The target is a toxin glutamine deamidase domain-containing protein from an unclassified Streptomyces, possibly a single domain of it.

Target sequence: MAGRNPNSVSGADRPLTRAEVSAITGLPWRKVGGLNVIVNNPLQWGPGARGIVGAWPSKGVGHYFNVANIDGKVVFLDFQSGKANPAATRYRHYYLIRTN

Starting nanobody (the binder), numbered sequentially along the chain: DVQLVESGGGLVQPGGSLRLSCAASGDTFSILRMGWYRQAPGKQRELVATISLGGITNYADSVKGRFTISRDNAKNTVYLQMNSLRPEDTAVYYCNALSLGPGLRKRDYWGQGTLVTVSS

Predicted complex (target, then binder):
């Protein structure tokens, strides 16, 4: 197998940065004050509203997950399973994109 | 997983028009960008047009001014309006969705393709 070009290109075999997500989507992140805003904004936006959340500890790897208002209830979805409960994990910084 | 269903391909005379549609279903929350690629016999698949969640569009030089990509966010559907078609536009057109997958890595999903033939 020809040497894999580490991290870069076809298939982009690394986590996407916040900047890359914003560039790909064309949507800006908004830094928010905490998880309460991540819950309250989709409630205010109304049923059917969706967003992408970026959450980071003070040091270390960030996490992305989706937030959605489904029939008046805010749910969190990881990108593949929905098993993680982001509210159980402590993060220092939260960012939100509204996707619809 | 994301499923993509294309429609709208067919036979058309040079100078004619077609509109392709691609409906996405499944884990559509993960989609960051959708687009169209095409592959003519004996050639590599090439980009035709993309549209991001925020509405940023990008076109191949060979189709600028003739093709328009658009999206209905409520329906998770993208369209490719193809005008002033030429024989060299003959190809199988594939819908693509770029999404954010496990481990925060990007994933590409592809439809089965729809054939566009431009011929007298």
């Amino acid at each position: 197998m020809a040497g894999r070009n580490p991290n870069s290109v076809s298939g982009a075999d690394r986590p996407l940065t916040r900047a890359e997500v914003s560039a790909i989507t064309g949507l800006p992140w908004r830094k928010v004050g905490g998880l309460n805003v991540i819950v309250n904004n989709p409630l205010q936006w109304g049923p059917g509203a969706r967003g992408i959340v970026g959450a980071w500890p003070s040091k270390g790897v960030g996490h992305y997950f989706n937030v959605a208002n489904i029939d008046g209830k805010v749910v969190f979805l990881d990108f593949q399973s929905g098993k993680a409960n982001p509210a159980a994990t402590r993060y220092r910084h939260y960012y939100l994109i509204r996707t619809n | 997983d994301v499923q993509l269903v294309e429609s709208g391909g067919g036979l058309v005379q040079p100078g004619g028009s077609l509109r392709l549609s691609c409906a996405a279903s499944g884990d559509t929350f993960s989609i960051l960008r959708m687009g169209w690629y095409r592959q003519a016999p004996g050639k590599q698949r090439e980009l035709v047009a993309t549209i991001s969640l925020g509405g940023i569009t990008n076109y191949a030089d060979s189709v600028k001014g003739r093709f328009t990509i658009s999206r209905d966010n409520a329906k998770n559907t993208v369209y490719l309006q193809m005008n002033s078609l030429r024989p060299e536009d003959t190809a199988v057109y594939y819908c693509n969705a770029l999404s954010l997958g496990p481990g925060l890595r990007k994933r590409d999903y592809w439809g089965q393709g729809t054939l566009v033939t431009v011929s007298s």

Every structure and binding effect described here is a computed prediction rather than a measurement.

The L32S/K106T variant's predicted grip on the target is far looser than that of the starting design, which remains the baseline. Originally, Leu32 in the binder's CDR1 rests against the target's helical Ile24 and Thr25, and Lys106 in CDR3 lies along target Leu16. The variant cannot be placed on the target with confidence, so its contacts are unknown. Both replacements are shorter and offer less hydrocarbon surface, but their effects cannot be separated.

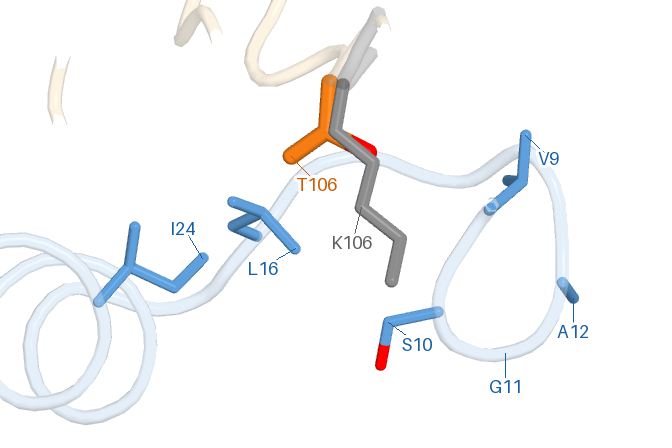
K106T is shown with the old side chain in gray, the new one in orange and target residues, including Ala12, Leu16 and Ile24, in blue. Throughout, dashed lines are the polar contacts of just the one model drawn; only those that persist from model to model count as bonds in the text.

With L104H on the binder, predicted binding is up sharply against the baseline. Leu104 in CDR3 contacts the target's Pro15, His63, Tyr64 and Phe79. As the binder repositions, histidine gives up Pro15 and Phe79 but stays against His63 and Tyr64 and keeps the main-chain hydrogen bond with target Leu16. It also forms hydrogen bonds to His63 and the backbone of Tyr64. A flat ring with polar nitrogens plausibly suits this aromatic stretch of strand better than an aliphatic side chain does. This variant becomes the baseline.

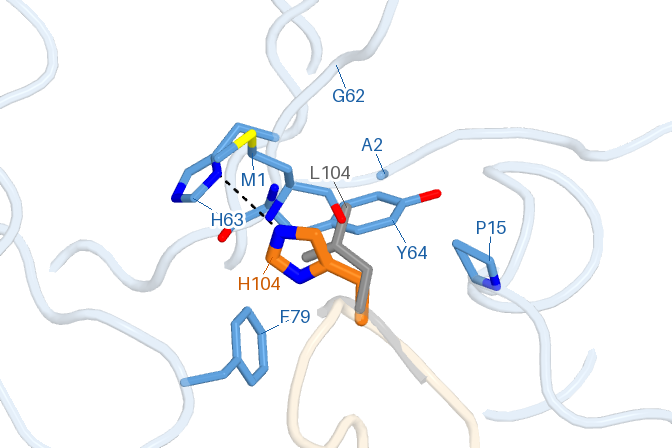
L104H is shown with target Pro15, His63, Tyr64 and Phe79.

Computed binding for G103L is essentially unaltered. Glycine at this CDR3 position only grazes target Pro15, and leucine does the same, although the binder settles differently. The added side chain apparently finds little to bury itself against, and the edit is not retained.

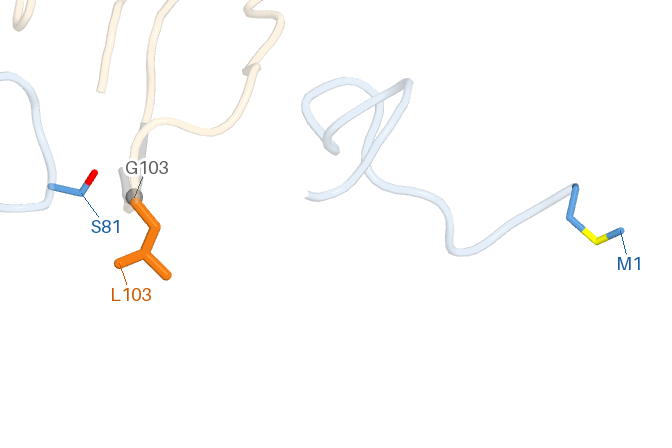
G103L is shown with target Met1 and Ser81.

What L53D produces in the prediction is weaker binding. Leu53 in CDR2 touches the target's Thr25 and Thr99, whereas aspartate reaches only Thr25. The binder shifts, bringing its Asp27 against target Phe79 and its Phe29 against target Ala68, while its His104 loses the bond to the Tyr64 backbone. A short, charged side chain is probably a poor substitute for leucine's nonpolar contact. The baseline keeps Leu53.

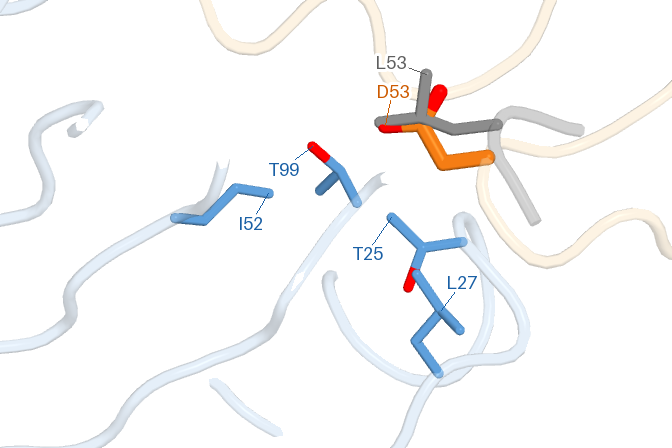
L53D is shown with target Thr25, Leu27, Ile52 and Thr99.

The D27V/L100I variant appears, in the model, to bind more strongly than the baseline. Position 27 in CDR1 has no consistent target contact as either residue. In CDR3, Ile100 keeps leucine's contacts with target Tyr64 and Phe79 but leaves Leu16. The binder reseats, and CDR1 engages the target's strands: the backbone of Thr28 bonds to target Arg50, and Ser30 meets target Ile52 and bonds through its backbone to target Asn66. Binder His104 meanwhile loses its hydrogen bonds to His63 and Tyr64, so those bonds are not required for an improved prediction. The new CDR1 contacts may explain the gain, but neither edit can be credited alone. Both are carried into the new baseline.

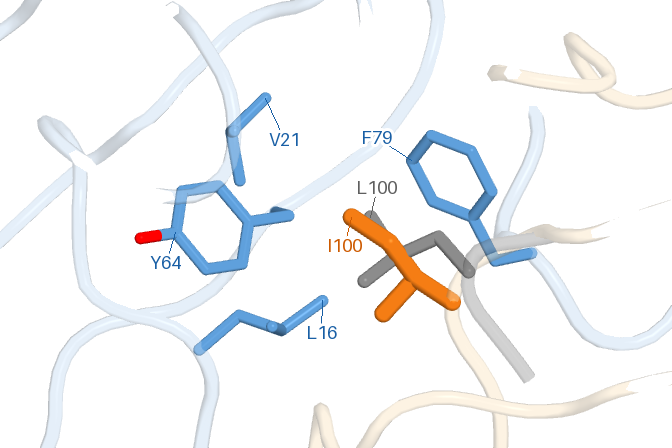
L100I is shown with target Leu16, Val21, Tyr64 and Phe79.

Engineered into the baseline, the S99D/D108Y pair is predicted to loosen binding. Both CDR3 sites are peripheral: residue 99 skims target Phe79 before and after, and residue 108 trades a faint contact with target Asn5 for faint ones with Ser8 and Ser10. The binder's Thr28 and Ser30 lose their backbone bonds, and its Pro102 leaves target Gln80. New contacts from binder Phe29 to target Asn66 and Leu77, and a backbone bond from binder Asn73 to Arg50, apparently do not compensate. Neither edit is kept.

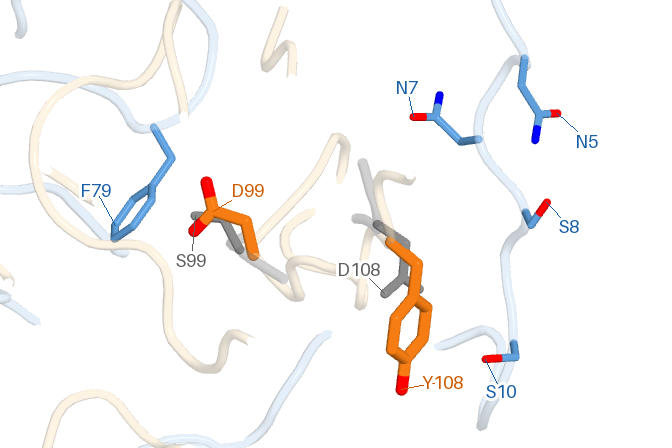
S99D and D108Y are shown with target Asn5, Ser8, Ser10 and Phe79.

The K106D variant's modelled grip is looser than the baseline's. Aspartate preserves lysine's contact with target Leu16 and adds a hydrogen bond to target Ser10. Elsewhere, binder Phe29 gains contact with Asn66, but the bond from binder Thr28 to Arg50 disappears. Lysine's long aliphatic stem may cover Leu16 better, and reversing the charge may be unfavorable in a region that includes target Asp13. Lys106 stays.

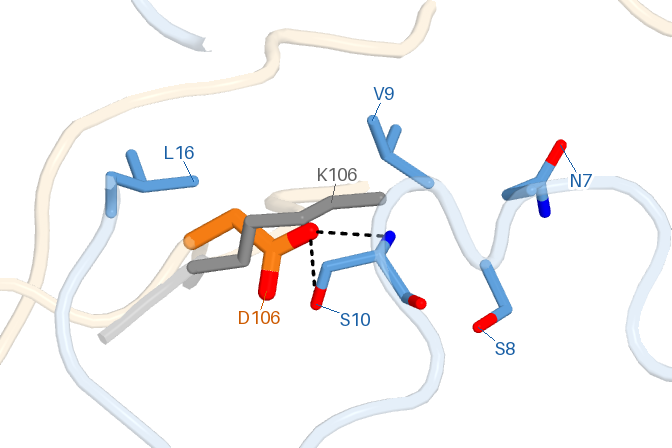
K106D is shown with target Ser8, Val9, Ser10 and Leu16.

With I56L on the binder, predicted binding is flat against the baseline. Either side chain at this CDR2 position lies against Gly26, in a target loop. The two isomers share size and hydrophobicity, and this contact seems indifferent to where they branch. The baseline retains Ile56.

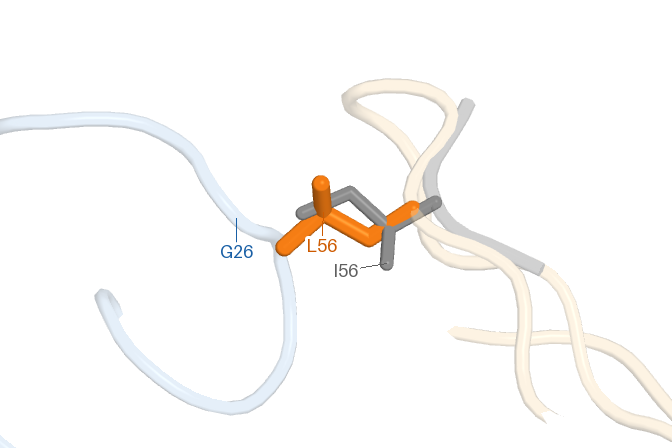
I56L is shown with target Gly26.

Computed binding for G103P/K106I is much weaker. Like glycine, Pro103 only brushes target Pro15, while Ile106 adds target Ala12 to the existing Leu16 contact. The binder moves, and its Thr28 no longer bonds to Arg50. Proline and a β-branched residue could both restrict the shape of CDR3, and a positive charge is also removed, but the pair does not reveal which matters. Both edits are discarded.

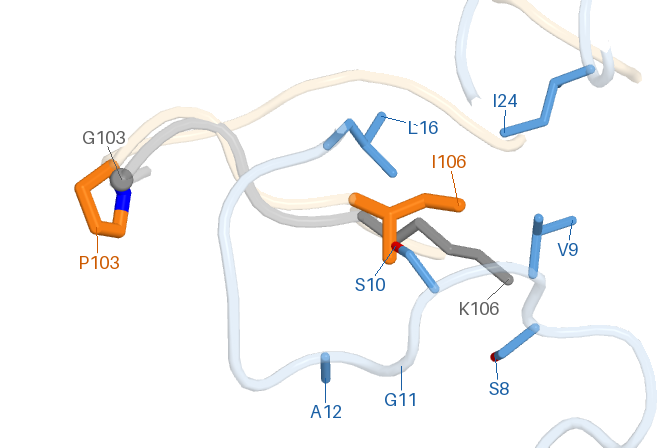
G103P and K106I are shown with target Ser10, Ala12, Leu16 and Ile24.

What S52T/K106P produces is weaker predicted binding. In CDR2, Thr52 preserves serine's contact and hydrogen bond with target Thr25 and also reaches Ile24. Pro106 touches target Ala12 as well as Leu16. The binder's Tyr37 and Asp108 gain contact with target Val9, and its Leu53 forms a main-chain bond with Thr25. These additions do not explain the decline, although the loss of Lys106 is shared with other variants that fare poorly. The baseline is unchanged.

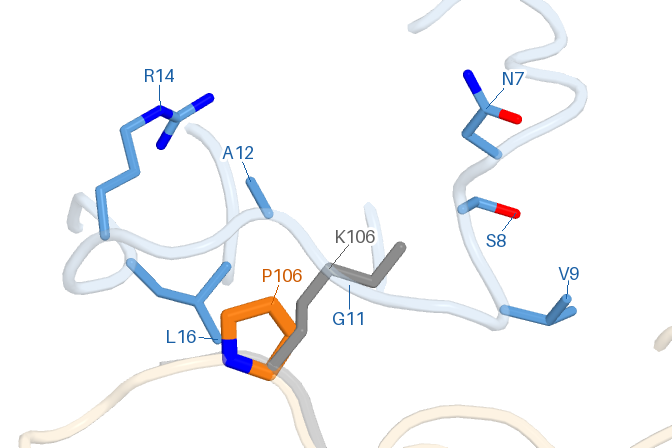
K106P is shown with target Val9, Ala12, Arg14 and Leu16.

The S99G variant appears, by computation, to bind less strongly than the baseline. Glycine loses the binder serine's marginal contact with target Phe79. In the altered placement, binder His104 regains its bond to His63, while Thr28 loses its bond to Arg50. Since serine contributes so little directly, it may instead help maintain the shape of CDR3, and it is kept.

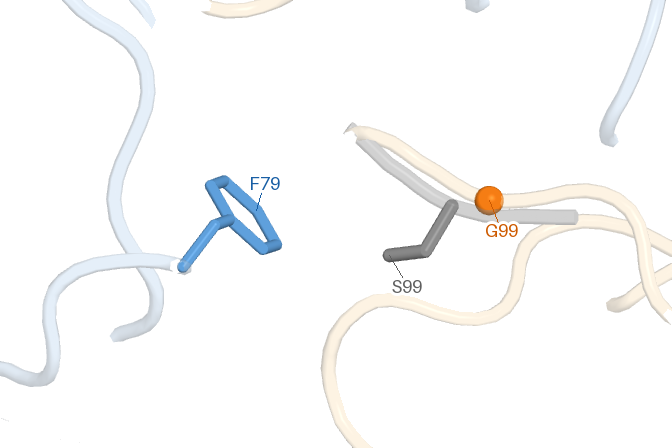
S99G is shown with target Phe79.

Engineered into the baseline, T28E loosens modelled binding. Thr28 in CDR1 bonds to target Arg50 through its backbone, whereas glutamate makes only glancing contact with Arg50 and Leu77. Despite the opposite charges, no salt bridge appears. The interaction seems to depend on main-chain placement, which threonine may support better, and the edit is dropped.

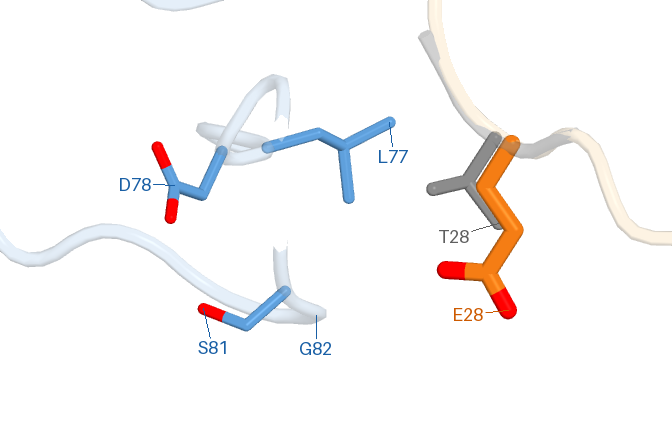
T28E is shown with target Leu77, Asp78, Ser81 and Gly82.

The R105L/D108E variant's predicted grip is far looser than the baseline's. Arg105 in CDR3 lies along the target's Asp13, Arg14 and Pro15, forming both a salt bridge and a hydrogen bond to the backbone of Asp13. Leucine touches the same residues but can make neither polar interaction. Residue 108 merely moves its slight contact from target Asn5 to Val9. The binder also shifts, losing the backbone bonds of Thr28 and Ser30 and the contact between Pro102 and target Gln80. Loss of the arginine is the likelier cause, although it is not tested alone. Neither edit is retained.

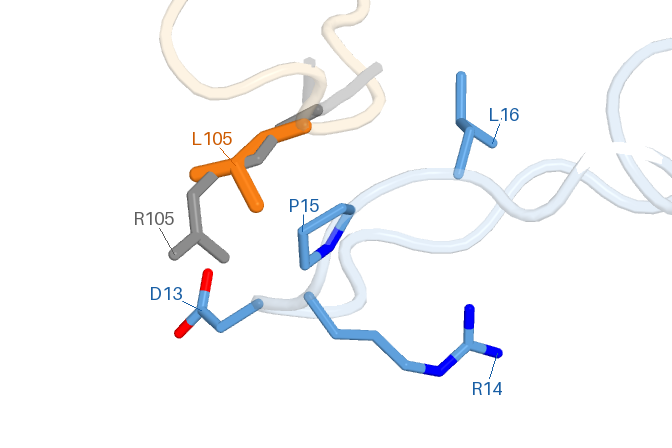
R105L is shown with target Asp13, Arg14, Pro15 and Leu16.

With R33Y on the binder, predicted binding is down sharply. Arg33 in CDR1 contacts Asn7 in the target's N-terminal loop. Tyrosine instead lies against target Ile24, and the bond between binder Thr28 and Arg50 is lost. A long, flexible, polar side chain may suit that loop better than a rigid ring, though the contacts only partly account for so large a drop. Arg33 remains.

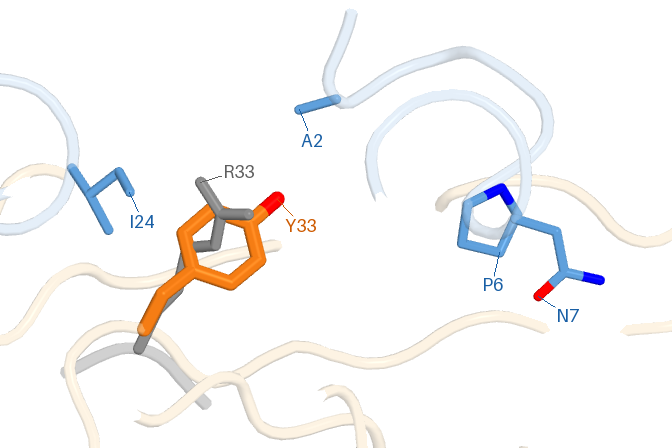
R33Y is shown with target Pro6, Asn7 and Ile24.

Computed binding for H104L/K106V is much weaker. The restored Leu104 keeps the main-chain bond with target Leu16 and touches Pro15, Trp56 and Gly62 in addition to His63 and Tyr64. Val106 contacts target Ala12 and Leu16. However, the binder is displaced: although its Phe29 gains Asn66, Thr28 releases Arg50, and Ser30 loses its Ile52 contact and a hydrogen bond to Asn66. The result agrees with the earlier preferences for His104 and Lys106 without apportioning the loss, and both residues stay.

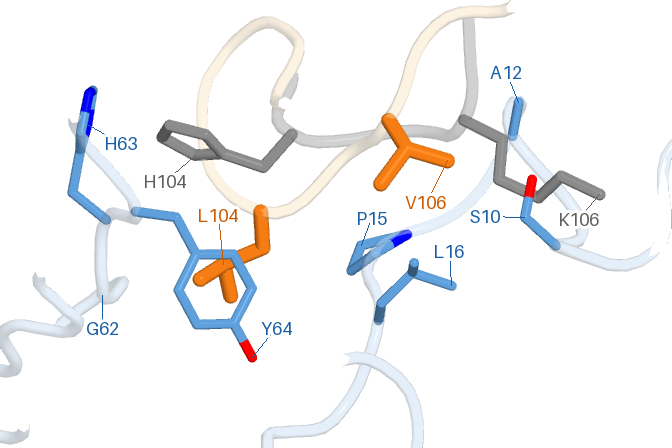
H104L and K106V are shown with target Ala12, Pro15, Leu16, His63 and Tyr64.

What H104T produces is weaker modelled binding. Threonine keeps histidine's main-chain bond with target Leu16 and its contacts with His63 and Tyr64, and it adds Gly62. With the binder repositioned, its Gly103 forms a main-chain bond with Tyr64 and its Phe29 meets Asn66. The contacts alone do not explain the loss. Since both leucine and threonine fare worse, the shape and polarity of the imidazole ring together may be what suits this site. The edit is not kept.

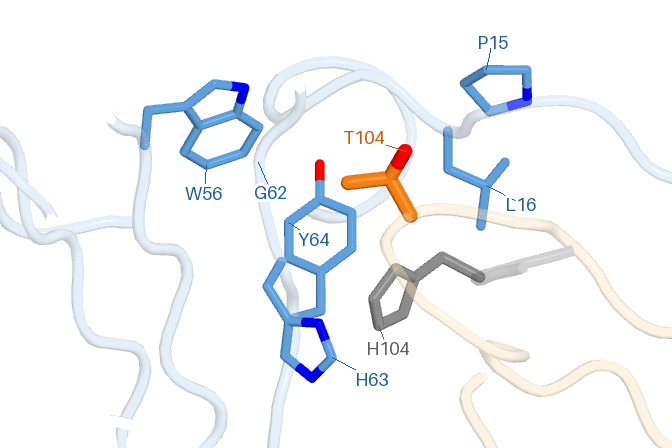
H104T is shown with target Leu16, Gly62, His63 and Tyr64.

The best design overall carries D27V, L100I and L104H. It is predicted to bind far more strongly than the starting nanobody, and its interface is modelled with confidence.

Final sequence: DVQLVESGGGLVQPGGSLRLSCAASGVTFSILRMGWYRQAPGKQRELVATISLGGITNYADSVKGRFTISRDNAKNTVYLQMNSLRPEDTAVYYCNALSIGPGHRKRDYWGQGTLVTVSS

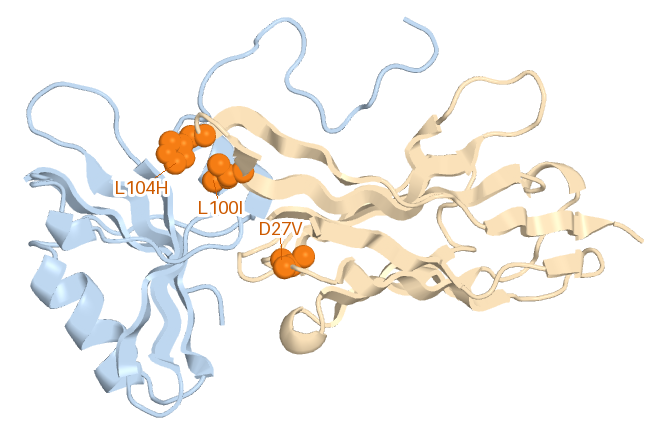
The whole final complex is shown with the target in pale blue, the binder in pale orange and the side chains that differ from the start as orange spheres.

Against this target, the predictions favor a CDR3 with histidine at 104 beside target His63 and Tyr64, and a nonpolar residue at 100 against Tyr64 and Phe79. Isoleucine at 100 is supported only together with valine at 27. They also favor positive residues along the target's Asp13 to Leu16 loop: Arg105 pairs with Asp13, and every variant lacking Lys106 fares worse, although only aspartate is tested alone.

In CDR1, the predictions favor Arg33 beside target Asn7 and a main chain that lets Thr28 and Ser30 bond to target Arg50 and Asn66. Around the target's Ile24 and Thr25, the best design uses nonpolar Leu32, Leu53 and Leu98, with hydrogen bonds from Ser52 and the Gly54 backbone. Binder positions 56 and 103 accept leucine without benefit.

The changes to avoid, on these predictions, are acidic residues at binder positions 28, 53 and 106, tyrosine at 33, glycine at 99, and leucine or threonine at 104. Extra local contacts often accompany weaker predicted binding, especially when an edit also costs the CDR1 bond to target Arg50.